# Editing a minibinder against a Clostridium lantibiotic biosynthesis protein

Our target is a lantibiotic biosynthesis protein from Clostridium, or possibly one domain of it: MNKKNITMYIVTSFTITCSILLMGCSKVTQLIDTGKKNLEISKTLPDYTLDETNFKEISIDNKIYTINEECINQNDLEAPIGKISKEFTIDENNNVLNKDELTKIYVIPNEKSEEKRIHLIFGWIYSIKSTDSNEFIAINVNNEYKLATIKK

Our starting design is a 91-residue minibinder: SSSSSSSSSEEVEEEKEELEKKFEKKRKKYIETLELLEGMILELRKENSDSSFNKFLLKFAKFLYKIVFKSFSNFRTIYEKKLQKIMKKLQ

Backbone model:
Amino acid sequence: MNKKNITMYIVTSFTITCSILLMGCSKVTQLIDTGKKNLEISKTLPDYTLDETNFKEISIDNKIYTINEECINQNDLEAPIGKISKEFTIDENNNVLNKDELTKIYVIPNEKSEEKRIHLIFGWIYSIKSTDSNEFIAINVNNEYKLATIKK
Amino acid sequence: SSSSSSSSSEEVEEEKEELEKKFEKKRKKYIETLELLEGMILELRKENSDSSFNKFLLKFAKFLYKIVFKSFSNFRTIYEKKLQKIMKKLQ
């Protein structure tokens, strides 16, 4: 009798505690929903064109930017102003690997191969604080925000 | 084409096509998930609250981005291994 009553109080207390924790999860869910809304708005961002022969130049209209090795601190980013939103697998010479090349290059899992495979994910393009976007922009490449500078 | 010369080859080609469909679907999901996380990170930076909870959420979203990015790289490796096995059957 006493052990059953104690068990019931423990279960009731656990249920109340879980309900309070679910209120915290609800706030996380609200932030995720906000992110989804921003993603939907951001899908209207202008499409920049990537030069798929070198992966170093991006363009929109008559402006061509060269992607530099310099990284921009995420805190120095302002607003998204465009997107590429594409991924590629390339070799050391920037050649896109087709299906036949993928099967030839990949030999041994978890070991270094003679030929490197580089996976590139191009995301959004941002303006940079205190700079002119006609001169300088940032592009997300593999979770790094790389400086891109106008080419002439 | 149901000819005798294509029966074993046809099964392997179907396996290849199914793998390619699954890969493309999942690749698209990975990219969409990374963009979702980019949107969340952007929104969390725009908030003017300095609360410890908002700072935690920003760090957590950045952490999730890194995990999803690494998961995509691992998925790509698994796909390449499976494709290699199928392509050997076609030789």

The binder meets the site with two helices. Across from them, the target offers a helical stretch from K27 to S42, strand residues including P80, E87, W124, Y126 and N140, and another patch around K99 and T103.

Every structure and outcome here is computed, and no affinity is measured. We make each candidate from the best design so far, which we call the reference, and compare the two. Edits always refer to binder residues.

## 1. L42F

Status of L42F: predicted affinity improves over the reference. In the binder's first helix, leucine rests against target P80, while phenylalanine covers both A79 and P80. The broader ring probably suits this small nonpolar patch. Binder E35 also gains a hydrogen bond to target W124. We carry L42F forward.

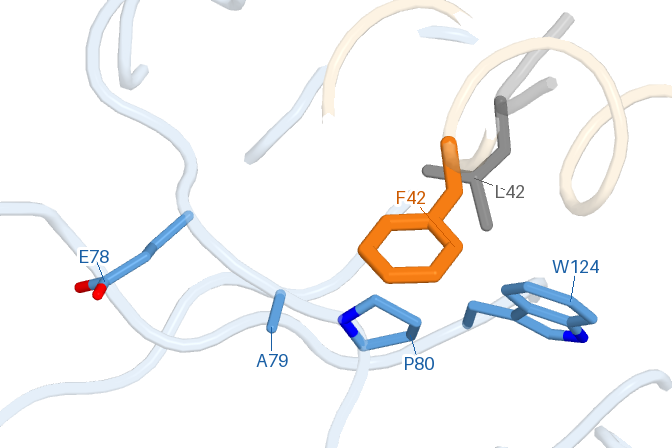
L42F beside target A79, P80 and W124, with the old side chain gray, the new one orange and target residues blue. These views use one predicted model apiece and draw its polar contacts as dashes; the text follows the consensus of the predictions, so the two can differ.

## 2. L36A + Q84E

For L36A + Q84E, the model expects binding to hold about level. In the first helix, alanine keeps target L39 but loses G35. In the second, glutamate stays against target Y106 and adds a hydrogen bond to S113. Binder E35 lets go of target W124. Gains and losses may cancel, and the reference stays.

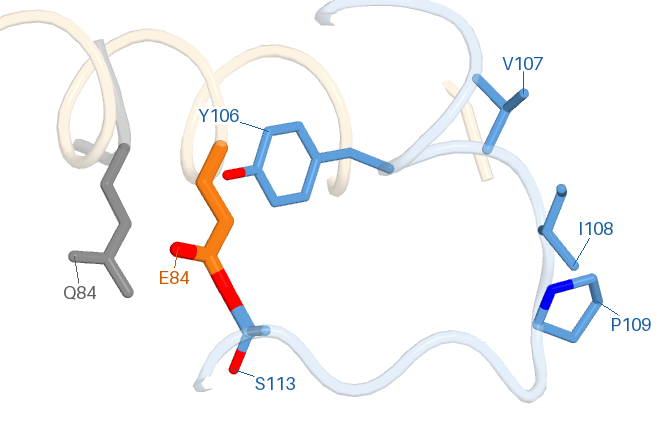
Q84E with target Y106 and S113.

## 3. E32K

Here's what E32K does to this binder: it leaves predicted affinity about unchanged. Neither side chain at this first-helix position makes steady contact with the target, which may be why reversing the charge matters so little. Binder E35 again loses target W124, at no evident cost. We keep the reference.

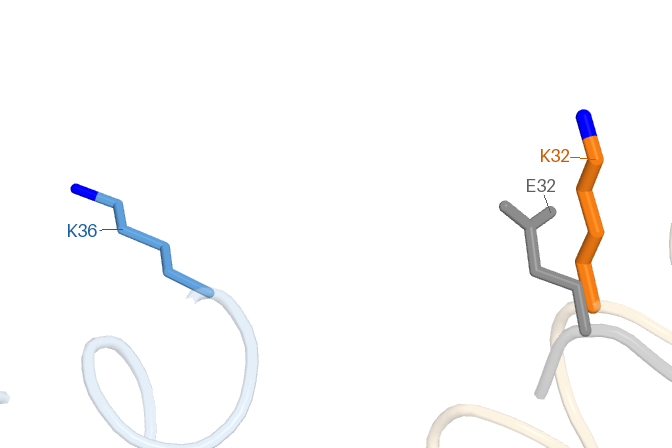
E32K with target K36.

## 4. E35V + E38D + L57I

Status of E35V + E38D + L57I: predicted affinity falls far below the reference, and the model cannot place the binder reliably. In the reference, binder E35 forms a salt bridge with target K83, and binder E38 hydrogen-bonds to target Y126, N140 and the W124 backbone. Binder L57 has no steady partner. Shortening both glutamates could break that network, but we can't single out an edit. We drop all three.

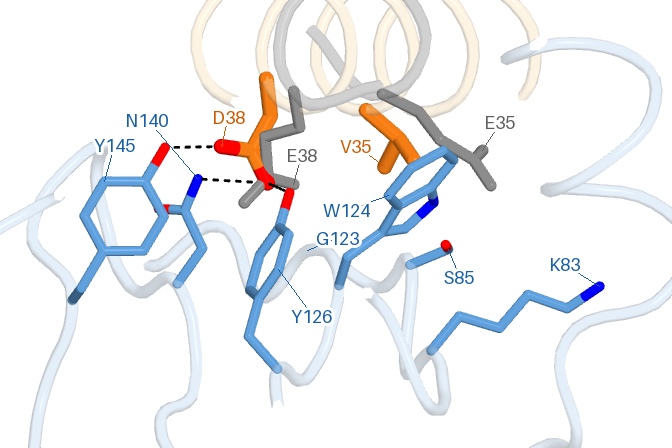
E35V and E38D with target K83, W124, Y126 and N140.

## 5. E38R

For E38R, the model expects binding to fall. Arginine keeps a hydrogen bond to target N140 but gives up W124 and Y126. Glutamate accepts hydrogen bonds, whereas arginine donates them and is longer, so it probably cannot serve the same partners. We keep E38.

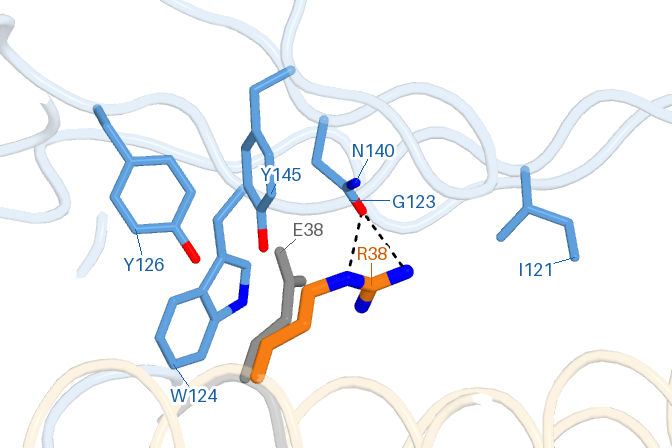
E38R with target W124, Y126 and N140.

## 6. K66L

Here's what K66L does to this binder: predicted affinity stays about the same. This second-helix lysine only grazes target N143, and leucine finds no steady partner. The binder shifts its position, but there seems to be little to lose at this residue. The reference stands.

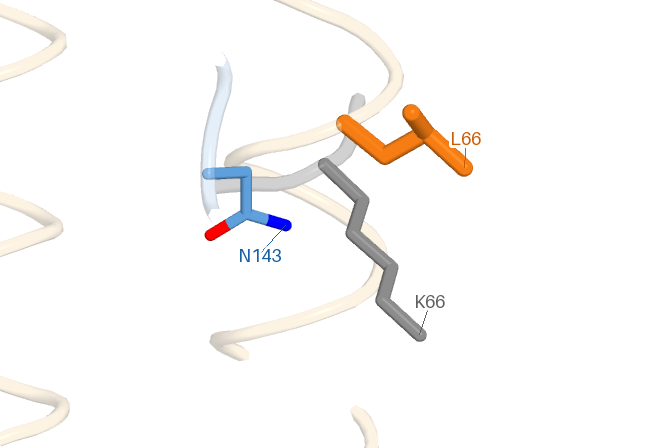
K66L with target N143.

## 7. F72Y

Status of F72Y: predicted affinity is diminished versus the reference. From the second helix, phenylalanine lies against target E87 and I121. Tyrosine keeps only I121, and binder E35 loses target W124. The added hydroxyl finds no hydrogen bond across the interface and may disturb the ring's fit. We keep F72.

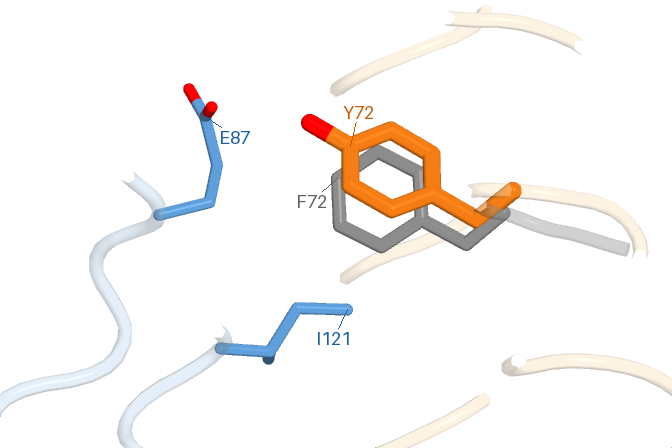
F72Y with target E87 and I121.

## 8. E35P

For E35P, the model expects weaker binding. Proline still touches target W124 but loses the hydrogen bond to it and the salt bridge to K83. Proline also lacks the backbone NH that a helix relies on, so distortion may add to the cost. E35 stays.

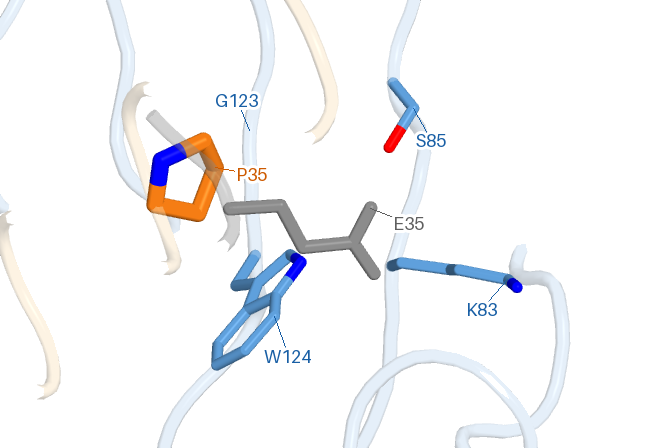
E35P with target K83 and W124.

## 9. E38Q + Q84M

Here's what E38Q + Q84M does to this binder: it lowers predicted affinity. Glutamine at 38 still lies against target W124 and N140, but the glutamate's hydrogen bonds are gone. Methionine at 84 touches target V107 as well as Y106. The lost bonds are a plausible cause, though the edits arrive together. We take neither.

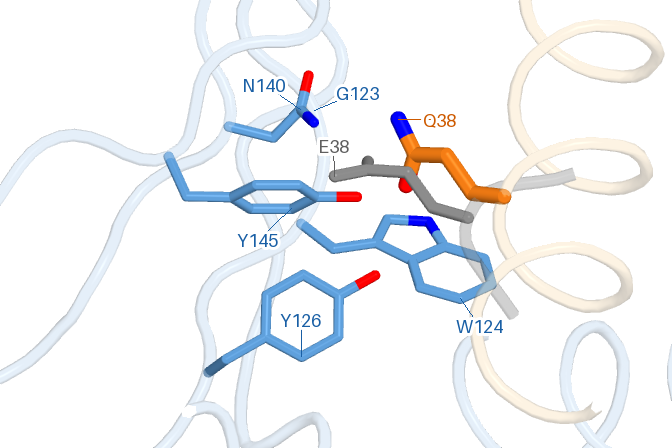
E38Q with target W124, Y126 and N140.

## 10. R27T + L64K

Status of R27T + L64K: predicted affinity is roughly retained. Threonine in the first helix still touches target E87, without arginine's salt bridge, and binder E20 loses its salt bridge to target K99. Position 64, in the second helix, has no steady contact either way. Those ion pairs appear dispensable here. The reference is unchanged.

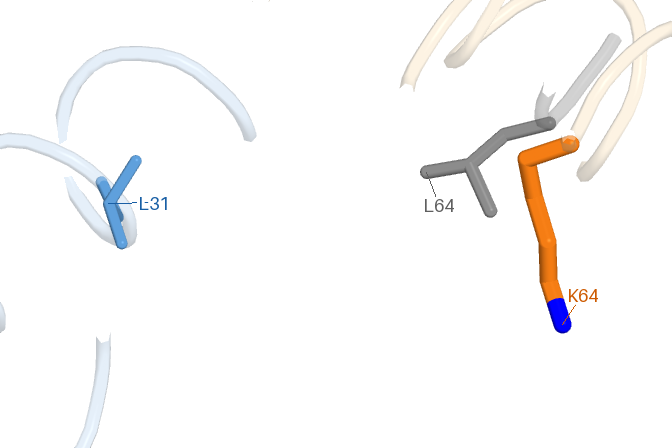
L64K with target L31.

## 11. E38V + F72M + Q84V

For E38V + F72M + Q84V, the model expects binding to fall sharply and finds no dependable arrangement of the complex. Valine at 38 has no polar group for target W124, Y126 or N140. The other edits replace the ring against target I121 and the glutamine against Y106. Any could contribute, and none goes forward.

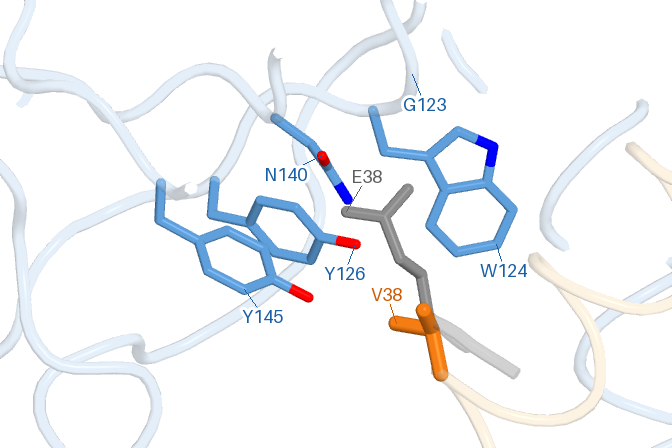
E38V with target W124, Y126 and N140.

## 12. E38Q

Here's what E38Q alone does to this binder: it greatly lowers predicted affinity, leaving the binder's placement uncertain. Glutamine is nearly glutamate's size, so we infer that the charged carboxylate, with both oxygens accepting hydrogen bonds, is what suits this spot. Candidate 9 suffers less, so Q84M may soften the loss, though its contacts hardly explain how. We keep E38.

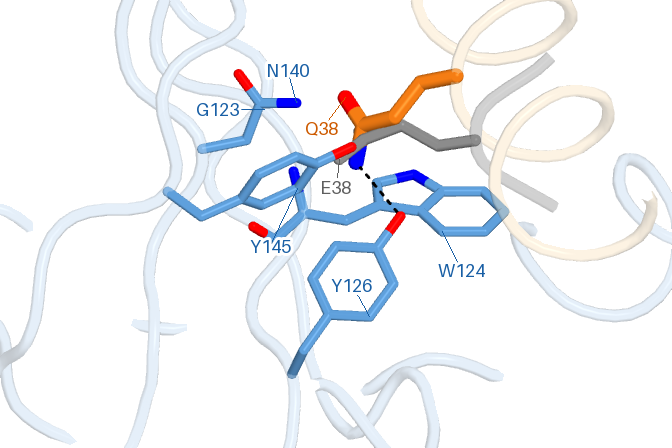
E38Q with target W124, Y126 and N140.

## 13. T33K

Status of T33K: predicted affinity improves over the reference. Neither residue touches the target steadily, so direct contacts don't explain this. Elsewhere, binder E35 gains contact with target L39, and binder E43 a hydrogen bond to target N38. Lysine favors helices more than threonine does and may steady the first helix. T33K joins L42F in the reference.

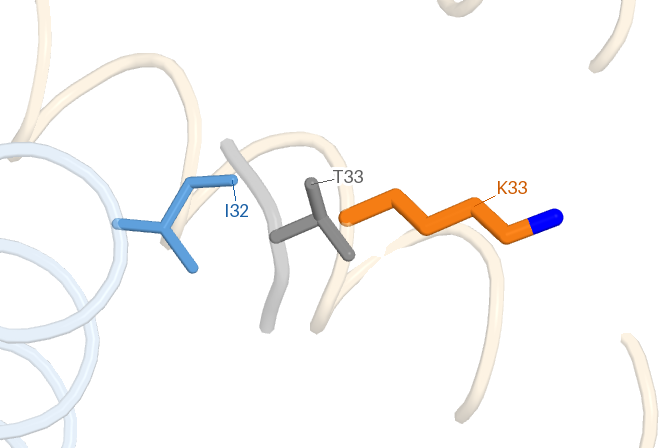
T33K with target I32.

## 14. E80R

For E80R, the model expects binding to drop. This second-helix glutamate forms a salt bridge with target R117, hydrogen-bonds to T89 and touches L102. Arginine loses those interactions and brings its own positive charge close to R117, so repulsion probably replaces attraction. We keep E80.

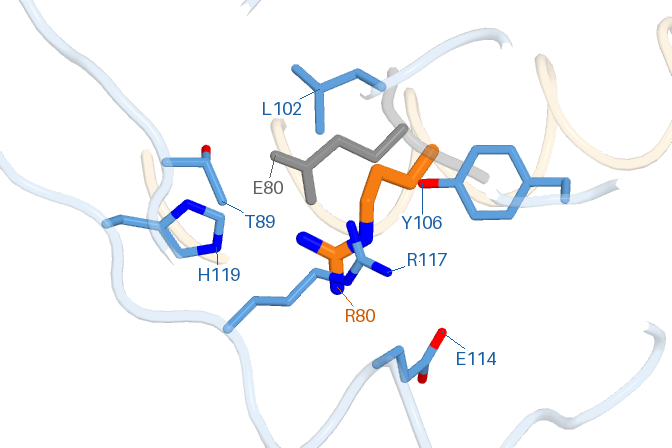
E80R with target T89, L102 and R117.

## 15. I31H + L36F

Here's what I31H + L36F does to this binder: it raises predicted affinity. Isoleucine at 31 simply rests on target S85. Histidine also reaches target K86 and hydrogen-bonds to E87 and the S85 backbone, a plausible match for this polar strand. Phenylalanine at 36 adds target L39 to G35 and K36. We can't divide the credit, and both edits enter the reference.

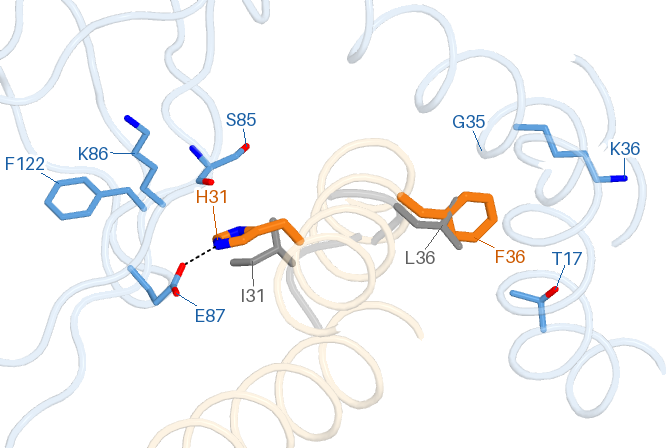
I31H and L36F with target G35, K36, S85, K86 and E87.

## 16. E35Q + G39D + R76K

Status of E35Q + G39D + R76K: predicted affinity is diminished. Glutamine at 35 keeps a hydrogen bond to target S85 but loses the one to S42. Aspartate at 39 touches target N38 without glycine's backbone hydrogen bond. Lysine at 76, in the second helix, still bonds to target T89 but loses the salt bridge to E87. These losses may add up, and we discard the set.

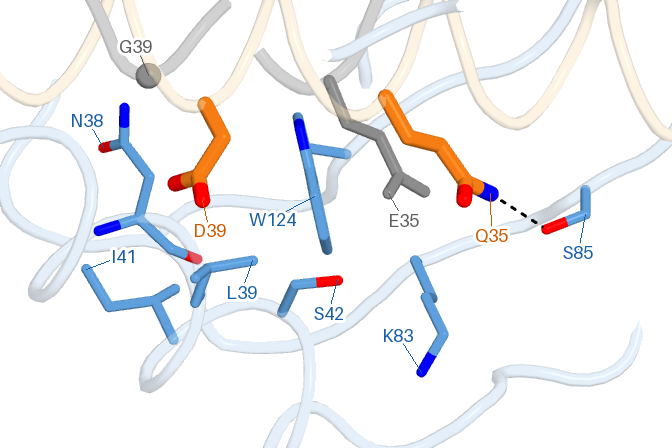
E35Q and G39D with target N38, S42, S85 and W124.

## 17. K16R + R45H + S73Q

For K16R + R45H + S73Q, the model expects binding to rise. Arginine at 16 newly brushes target K99 and D100. Histidine at 45 stays against target Q74 and N75, hydrogen-bonding only to N75 where arginine bonds to both. Glutamine at 73 gives up serine's hydrogen bonds to target H119 and makes only glancing contacts. The contacts don't explain the gain, and we carry all three forward together.

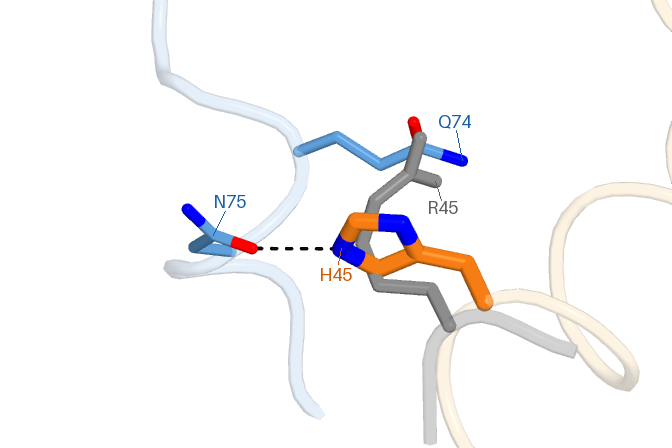
R45H with target Q74 and N75.

## What this target wants

The best design combines K16R + I31H + T33K + L36F + L42F + R45H + S73Q. It is predicted to bind far better than the start, with a confidently modelled interface.

Its sequence is: SSSSSSSSSEEVEEEREELEKKFEKKRKKYHEKLEFLEGMIFELHKENSDSSFNKFLLKFAKFLYKIVFKSFQNFRTIYEKKLQKIMKKLQ

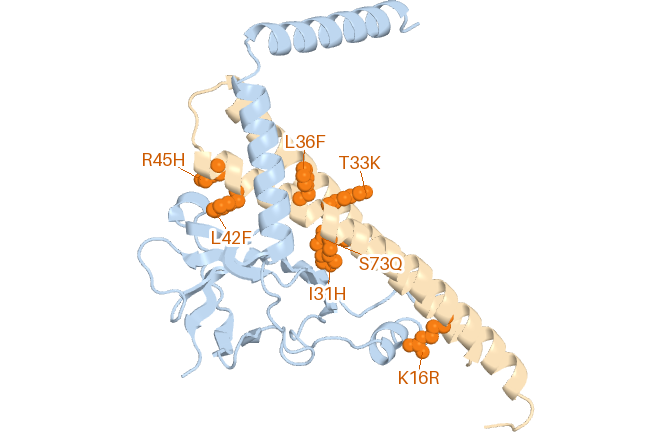
The whole final complex, with the target pale blue, the binder pale orange and side chains that differ from the start as orange spheres.

Above all, the predictions favor glutamate at binder position 38, bonded to target W124, Y126 and N140. Every candidate that replaces it fares worse. They also favor glutamate at binder 80, opposite target R117, and phenylalanine at binder 42 and 72, against target P80 and I121 respectively.

With less certainty, they favor keeping binder E35 beside target S85 and W124, and binder R76 beside target E87. Lysine at binder 33 seems to help indirectly, while binder H31 and F36 are supported only as a pair, and R16, H45 and Q73 only as a trio.

The binder's positions 32 and 66 tolerate the changes tried. What the predictions tell us to avoid in the binder is proline at 35, tyrosine at 72, a positive charge at 80, and losing the carboxylate at 38, even to a glutamine of similar shape.